Designing a nanobody against a Granulicella XRE-family regulator

The target is a transcriptional regulator from Granulicella with an XRE-family helix-turn-helix domain, and the sequence used may be just one domain of the protein.

Target sequence: MNDLRKRNSHAKPHQDVSTRFGQRIKELRTQRNLTQVGMAREFGINRSYISQLERGRKSVSLNTIEILALGLKLSIAELLSGI

Starting nanobody: QVQLQESGGGVVGPGGSLRLACAFSGRLSSKYVFAWFRQTPGEERDFVAAIHPEIDFTSYGDFVEGRFTITRDNAKNTVNLQMNFLKPEDTADYYCAAWELGRAARNLDYWGQGTQVTVSS

Folding the sequences together gives this model.
Amino acid sequence: MNDLRKRNSHAKPHQDVSTRFGQRIKELRTQRNLTQVGMAREFGINRSYISQLERGRKSVSLNTIEILALGLKLSIAELLSGI
Amino acid sequence: QVQLQESGGGVVGPGGSLRLACAFSGRLSSKYVFAWFRQTPGEERDFVAAIHPEIDFTSYGDFVEGRFTITRDNAKNTVNLQMNFLKPEDTADYYCAAWELGRAARNLDYWGQGTQVTVSS
């Protein structure tokens, strides 16, 4: 039996927390019909930072998380839900 | 009501420095964001910098490239913008603004009247 192949077993590696957080932020932003530019303006955050954050390129601080939660009108627990 | 008034604008040569101040009065919650924007005639306002005073967080526009620093002075009720290594492209009217984070109504944003910065070459 020669079924030792890992064909299709190359599932995407488990995404790190920064990538999962970025996807969560993008989901929450788009659900509210906010553009990245609009979110940047509303939250007082650089637009390029939001773009990089959503792509998992930023390691965010608790202070950043609090700003995002306040702007999205969520608790921190709700913001992080499902991550 | 919150009132904002900018000061510190002026004319400076390339590579020079200026320090803008935004004096504020009135009641502010800890959720308020303070920011600087700049505008040239016929264009929309560009984001320069923001400070979230109670969260110890600042953010800057990409064009700032580390040349500007925003700070809050609670004792003087000011938000200051230190501008170093000024370029002719930084010539603009600079506006201080404040708004409550998470509030949807745009008509509650507070703006100063602006201060002109001119970097002549």
């Amino acid at each position: 039996m020669n079924d030792l192949r890992k064909r299709n077993s190359h599932a995407k590696p488990h995404q790190d927390v920064s990538t999962r957080f970025g996807q969560r932020i993008k989901e929450l932003r788009t659900q509210r019909n906010l553009t990245q530019v609009g979110m940047a303006r509303e939250f007082g955050i650089n637009r390029s930072y939001i773009s990089q954050l959503e792509r998992g390129r930023k390691s965010v601080s608790l202070n950043t998380i609090e700003i995002l939660a306040l702007g999205l009108k969520l608790s921190i627990a709700e913001l992080l839900s499902g991550i | 009501q919150v009132q904002l008034q900018e000061s510190g604008g002026g004319v400076v040569g390339p590579g020079g420095s200026l320090r803008l101040a935004c004096a504020f009065s009135g009641r502010l919650s800890s959720k308020y964001v303070f920011a600087w924007f700049r505008q040239t005639p016929g264009e929309e306002r560009d984001f320069v910098a923001a400070i979230h005073p109670e969260i110890d967080f600042t953010s800057y526009g990409d064009f700032v490239e580390g040349r500007f620093t925003i700070t809050r002075d609670n004792a003087k009720n000011t938000v200051n913008l230190q501008m170093n290594f000024l370029k002719p492209e930084d010539t603009a009217d600079y506006y201080c603004a404040a708004w409550e984070l998470g509030r949807a109504a745009r008509n509650l944003d507070y703006w100063g009247q602006g201060t002109q910065v001119t970097v002549s070459s």

The site spans the target's helical A40 to F43, the loop G44 to N46, and a helical face from N63 to G71, with K73 just beyond. Numbering runs sequentially along each chain, not by an antibody scheme. All structures and effects on binding here are computed, not measured. Each trial makes several changes to the best nanobody so far, called the template.

Q: Is the F57R, W99K, A104G variant worse at binding than the template?

A: Yes, it is predicted to be far worse, with no reliable binding arrangement. The template's F57, in CDR2, lies against the target's I45, T64 and I67, and its W99, in CDR3, hydrogen-bonds to the target's E42 backbone. Replacing both rings with flexible, charged chains may remove needed support.

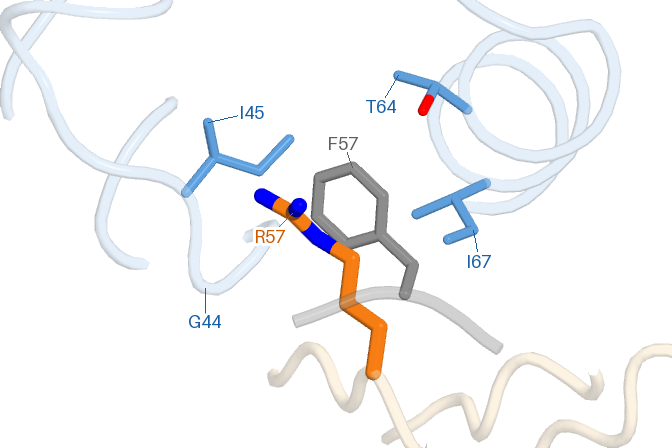
F57R near the target's I45, T64 and I67, with the old side chain gray, the new one orange and target residues blue. Dashes in these pictures mark polar contacts in a single prediction; the text goes by what most predictions agree on, which may be fewer bonds.

Q: Does making V33L, I55F and F57G hurt binding?

A: Yes, predicted binding suffers badly, and the model cannot place the nanobody with confidence. The template's I55 rests against the target's N63, E66 and I67. A ring there may crowd the helix, while glycine at 57 leaves no side chain to cover the target's I45.

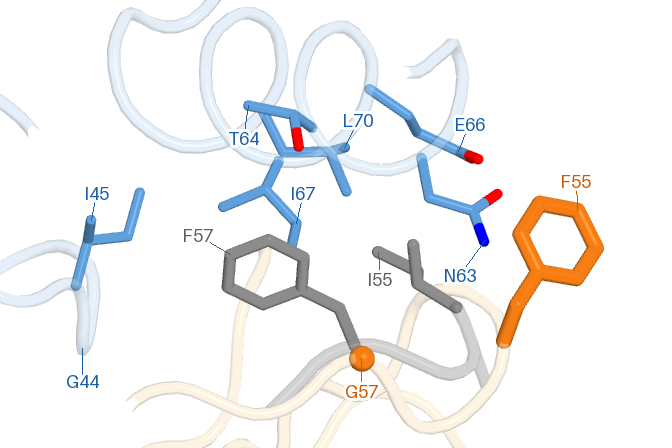
I55F and F57G overlaid on the template's pose, near the target's I45, N63, E66 and I67.

Q: Does the F57L, W99H, L101V variant bind more tightly or more loosely?

A: Far more loosely, by prediction, with no dependable pose. The template's L101 nestles among the target's F43, I67, L70 and G71. All three replacements are smaller, so they may leave gaps at the interface.

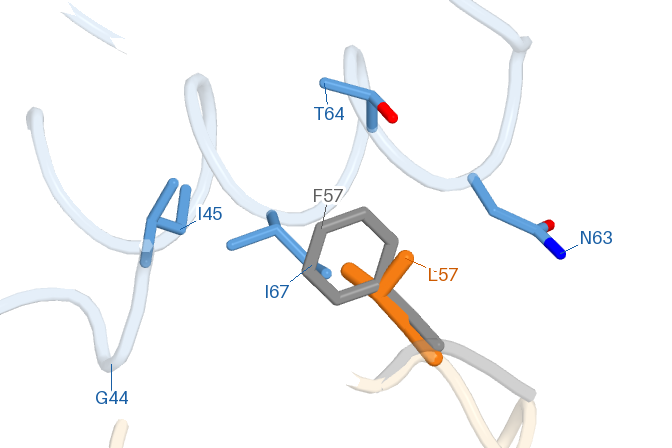
F57L overlaid on the template's pose, beside the target's I45, T64 and I67.

Q: Is the I55Y, D56N, W99Y variant a weaker binder?

A: Yes, it is predicted to be much weaker, and its placement is uncertain. The template's D56 only grazes the target's N63, so the new ring at 55 and the smaller ring at 99 are likelier suspects, though neither is tested alone.

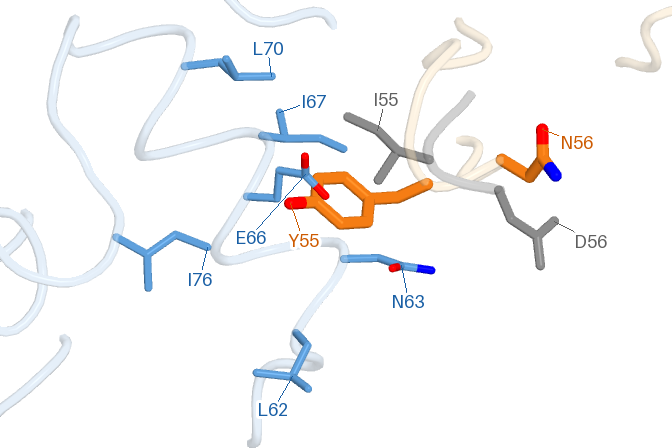
I55Y and D56N overlaid on the template's pose, near the target's N63, E66 and I67.

Q: Would D56G, F57P, L101W and G102V harm binding?

A: Yes, greatly, according to the model, which finds no convincing pose. Proline constrains the CDR2 backbone, and tryptophan may overfill the leucine's space. Valine could also disturb the backbone hydrogen bond from the template's G102 to the target's K73.

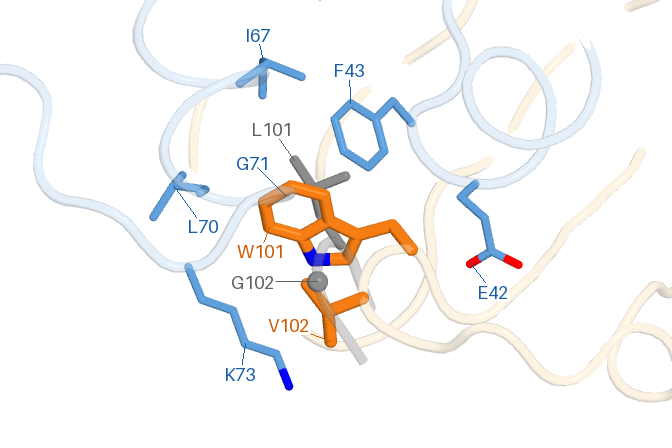
L101W and G102V near the target's F43, L70, G71 and K73.

Q: Do H52N, F57Q and W99R tighten or loosen binding?

A: They are predicted to tighten it, and this becomes the template. The nanobody shifts, and its R99 forms a salt bridge with the target's E42, where tryptophan bonded to the backbone. Its Q57 leaves the target's T64 and I67, keeps I45, touches Y49 and hydrogen-bonds to the N46 backbone. Its N52 retains histidine's bond to the target's F43 backbone. These polar partners plausibly suit an exposed loop and an acidic side chain, but the credit is shared.

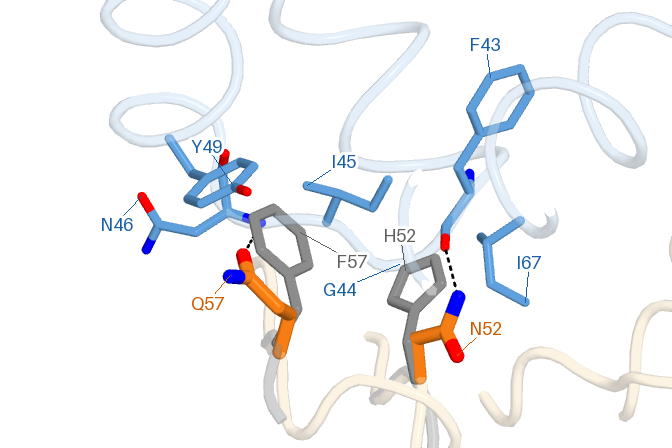
F57Q and H52N, with the two designs superimposed, near the target's F43, I45, N46 and Y49.

Q: Is the N52G, I55K, A104S variant worse than this template?

A: Yes, far worse in the prediction, with no trustworthy pose. Glycine removes the side chain that meets the target's F43 backbone. Lysine puts a charge where the template's I55 now lies among the target's I45, N63, T64 and I67, a partly greasy patch unlikely to welcome it.

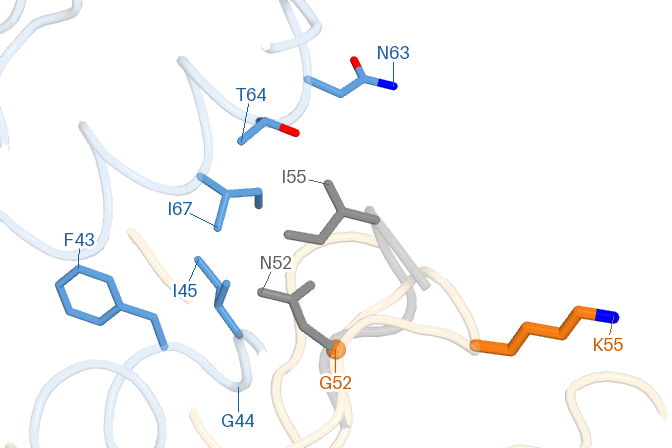
I55K and N52G overlaid on the template's pose, near the target's F43, I45, T64 and I67.

Q: Do S30D, K31R and E54R hurt binding?

A: No, they are predicted to help, and all three are carried forward. The old E54 simply leaned on the target's I67. R54 keeps that contact, hydrogen-bonds to the target's N63 and forms a salt bridge with its E66, so the charge reversal is the likeliest contributor. In CDR1, R31 stays against the target's L70, and D30 only brushes its I67.

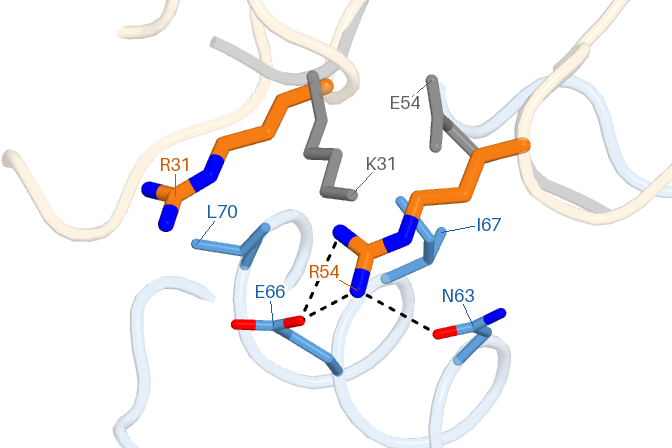
E54R and K31R beside the target's N63, E66, I67 and L70.

Q: Does the V33W, S59F, R99H, A105W variant bind more tightly or more loosely?

A: Much more loosely, the model suggests, and no clear pose emerges. The template's small V33 and S59 sit against the target's F43 and A40 respectively, where large rings may not fit. Histidine at 99 is shorter than arginine and mostly uncharged, so it probably forfeits the salt bridge with the target's E42.

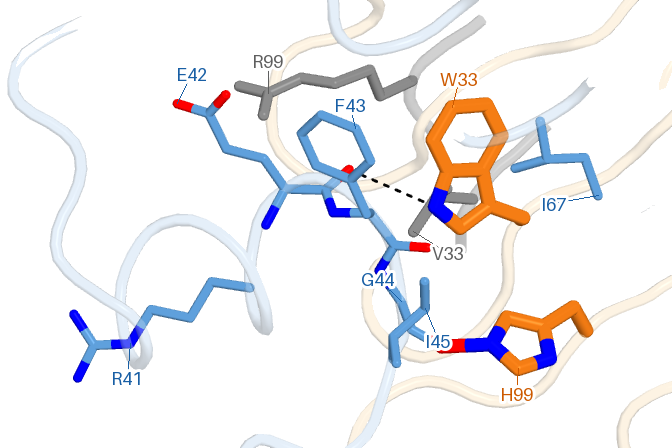
V33W and R99H near the target's E42, F43 and G44.

Q: Is the D30N, R31N, S59T variant a poorer binder?

A: No, the predictions are comparable, and the template stays. The nanobody's N31 still touches the target's L70, and T59 still touches its A40. Charge at 30 and 31 appears dispensable, at least when both go together, and position 59 seems to have room for an extra methyl group.

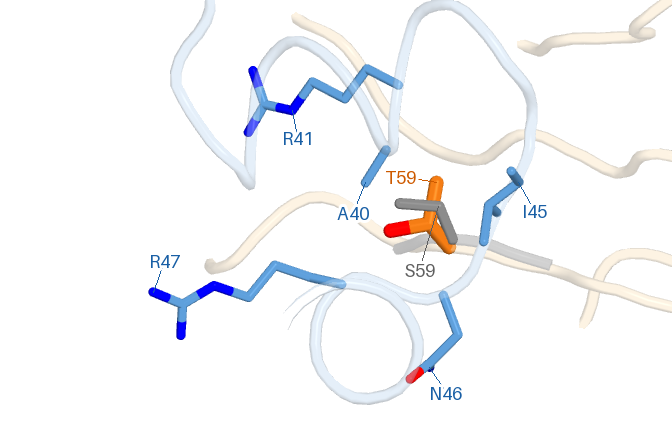
S59T beside the target's A40, I45 and N46.

Q: Does restoring the original residues with N52H, Q57F and R99W hurt binding?

A: Yes, predicted binding falls sharply, and the pose shifts. F57 returns to the target's T64 and I67 but gives up the N46 backbone bond, while W99 trades the salt bridge with the target's E42 for a backbone bond. This supports the polar trio as a group, even with R54 present.

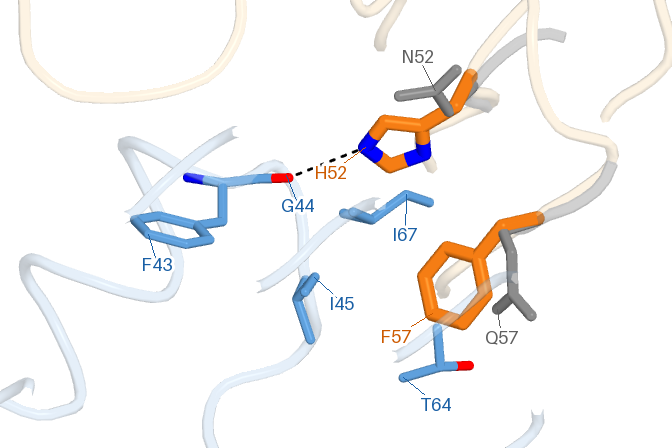
Q57F and N52H, with the two designs superimposed, near the target's F43, I45, T64 and I67.

Q: Do Q57Y, R99N, G102A and N107W strengthen or weaken binding?

A: They are predicted to weaken it greatly, leaving the placement unresolved. The template's Q57, R99 and N107 make polar links to the target's N46, E42 and K73 respectively, and all are replaced at once. Asparagine at 99, in particular, has no charge to pair with a glutamate.

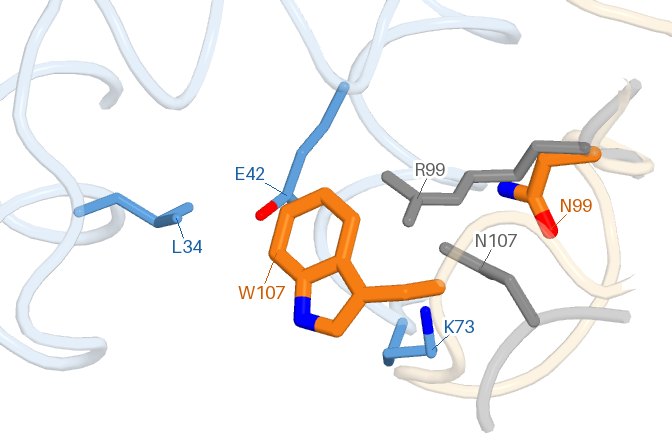
N107W and R99N overlaid on the template's pose, near the target's E42 and K73.

Q: Is the R103I, A104Y, A105S, N107D variant worse at binding?

A: No, it is predicted to be better, and it becomes the template. The contacts do not explain why: these CDR3 residues at most skim the target, and D107 loses asparagine's hydrogen bond to the target's K73. Less positive charge near that lysine, or a better-shaped loop, might contribute.

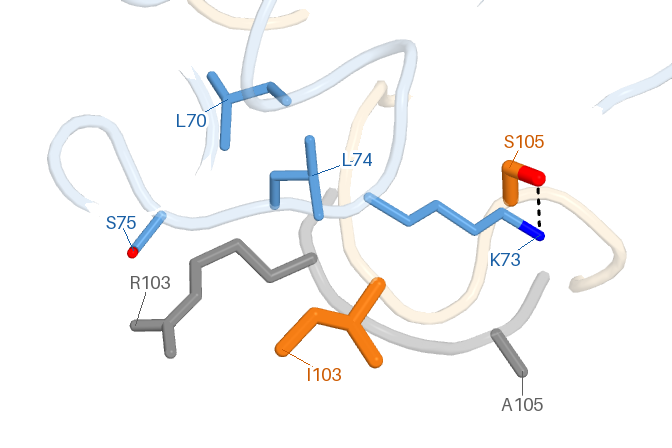
R103I and A105S near the target's L70, K73, L74 and S75.

Q: Would Q57S, T58E, S59G and G102V damage binding?

A: Yes, heavily, by prediction. S57 keeps the bond to the target's N46 backbone but no longer covers its I45, and G59 scarcely reaches its A40. V102 bonds to the target's K73 in place of glycine's backbone link to L70. E58 adds backbone hydrogen bonding with the target's G44, which apparently cannot offset the losses.

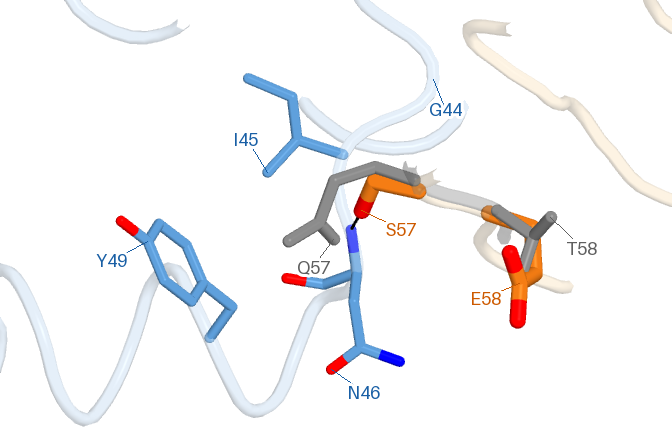
Q57S and T58E beside the target's G44, I45 and N46.

Q: Does the R54K, Q57E, L101I variant bind more tightly or more loosely?

A: Far more loosely in the model, with no settled pose, although the changes look mild. Glutamate at 57 lacks the amide hydrogens that glutamine can donate to the target's N46 backbone. Isoleucine at 101 branches earlier than leucine and may fit poorly against the target's F43 and L70.

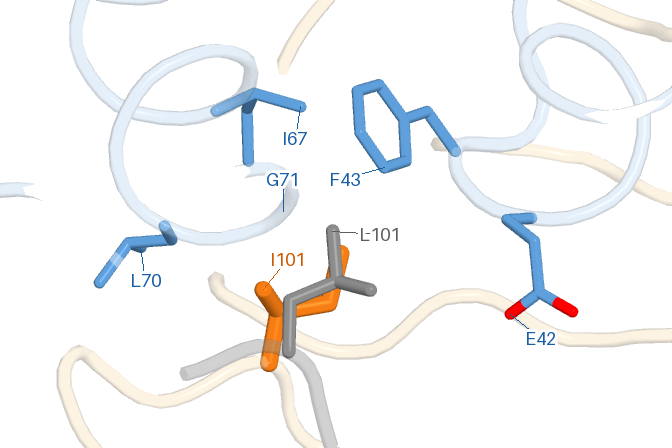
L101I among the target's F43, I67, L70 and G71.

Q: Is the R31L, R54K, S59G variant weaker than the template?

A: Yes, it is expected to bind much more weakly. K54 keeps the salt bridge with the target's E66 but loses the hydrogen bond to its N63, hinting that charge alone is not enough. L31 still meets the target's L70, but G59 loses the close fit with its A40, and the nanobody's G102 loses its backbone link to L70.

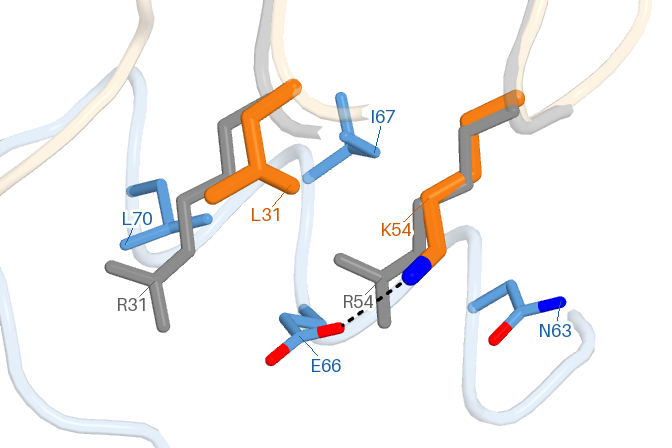
R54K and R31L beside the target's N63, E66, I67 and L70.

Q: Do D30Y, N52Y and Q57R hurt binding?

A: Yes, predicted binding suffers greatly, and no pose is convincing. The template's N52 and Q57 hydrogen-bond to the target's backbone at F43 and N46. Larger residues may be unable to sit so close, though the three effects cannot be separated.

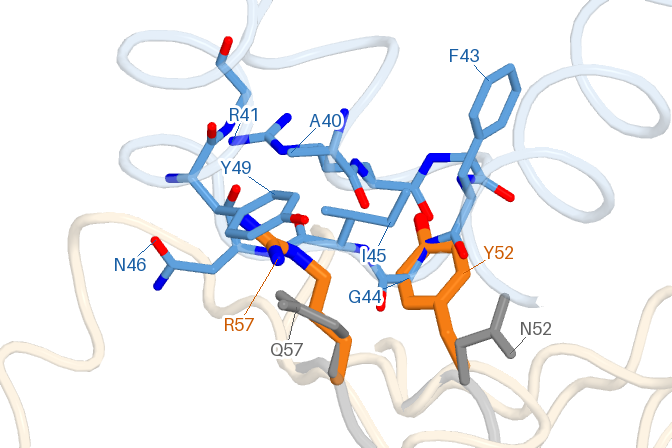
N52Y and Q57R overlaid on the template's pose, near the target's F43, G44, I45 and N46.

The best design carries S30D, K31R, H52N, E54R, F57Q, W99R, R103I, A104Y, A105S and N107D. It is predicted to bind far better than the starting nanobody, with a confidently modelled interface.

Final nanobody: QVQLQESGGGVVGPGGSLRLACAFSGRLSDRYVFAWFRQTPGEERDFVAAINPRIDQTSYGDFVEGRFTITRDNAKNTVNLQMNFLKPEDTADYYCAARELGIYSRDLDYWGQGTQVTVSS

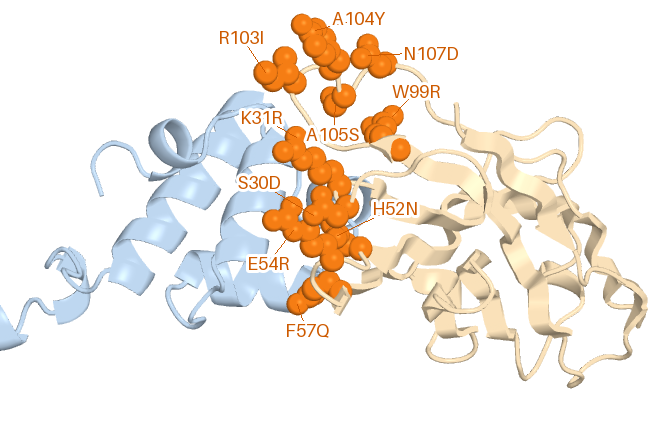
The final complex, with the target pale blue, the nanobody pale orange and side chains that differ from the start as orange spheres.

Because changes always come in groups, what this target wants is an inference. The predictions favor arginines at nanobody positions 54 and 99, pairing with the target's E66 and E42, with R54 also bonding to its N63. They favor amides at 52 and 57 for the target's backbone at F43 and N46, alongside backbone bonds from the nanobody's T58 to the target's N46 and from G102 to L70. Medium-sized hydrophobic residues complete the fit: the nanobody's I55 against the target's I45 and I67, and its V33 and L101 against the target's F43. Serine or threonine suits position 59, while 30 and 31 appear more forgiving.

The predictions disfavor variants with rings at 33, 55 or 59, glycine at 52 or 59, lysine at 54, or any replacement tried for L101 or G102. Keeping the right reach and hydrogen-bonding groups appears to matter more than adding bulk.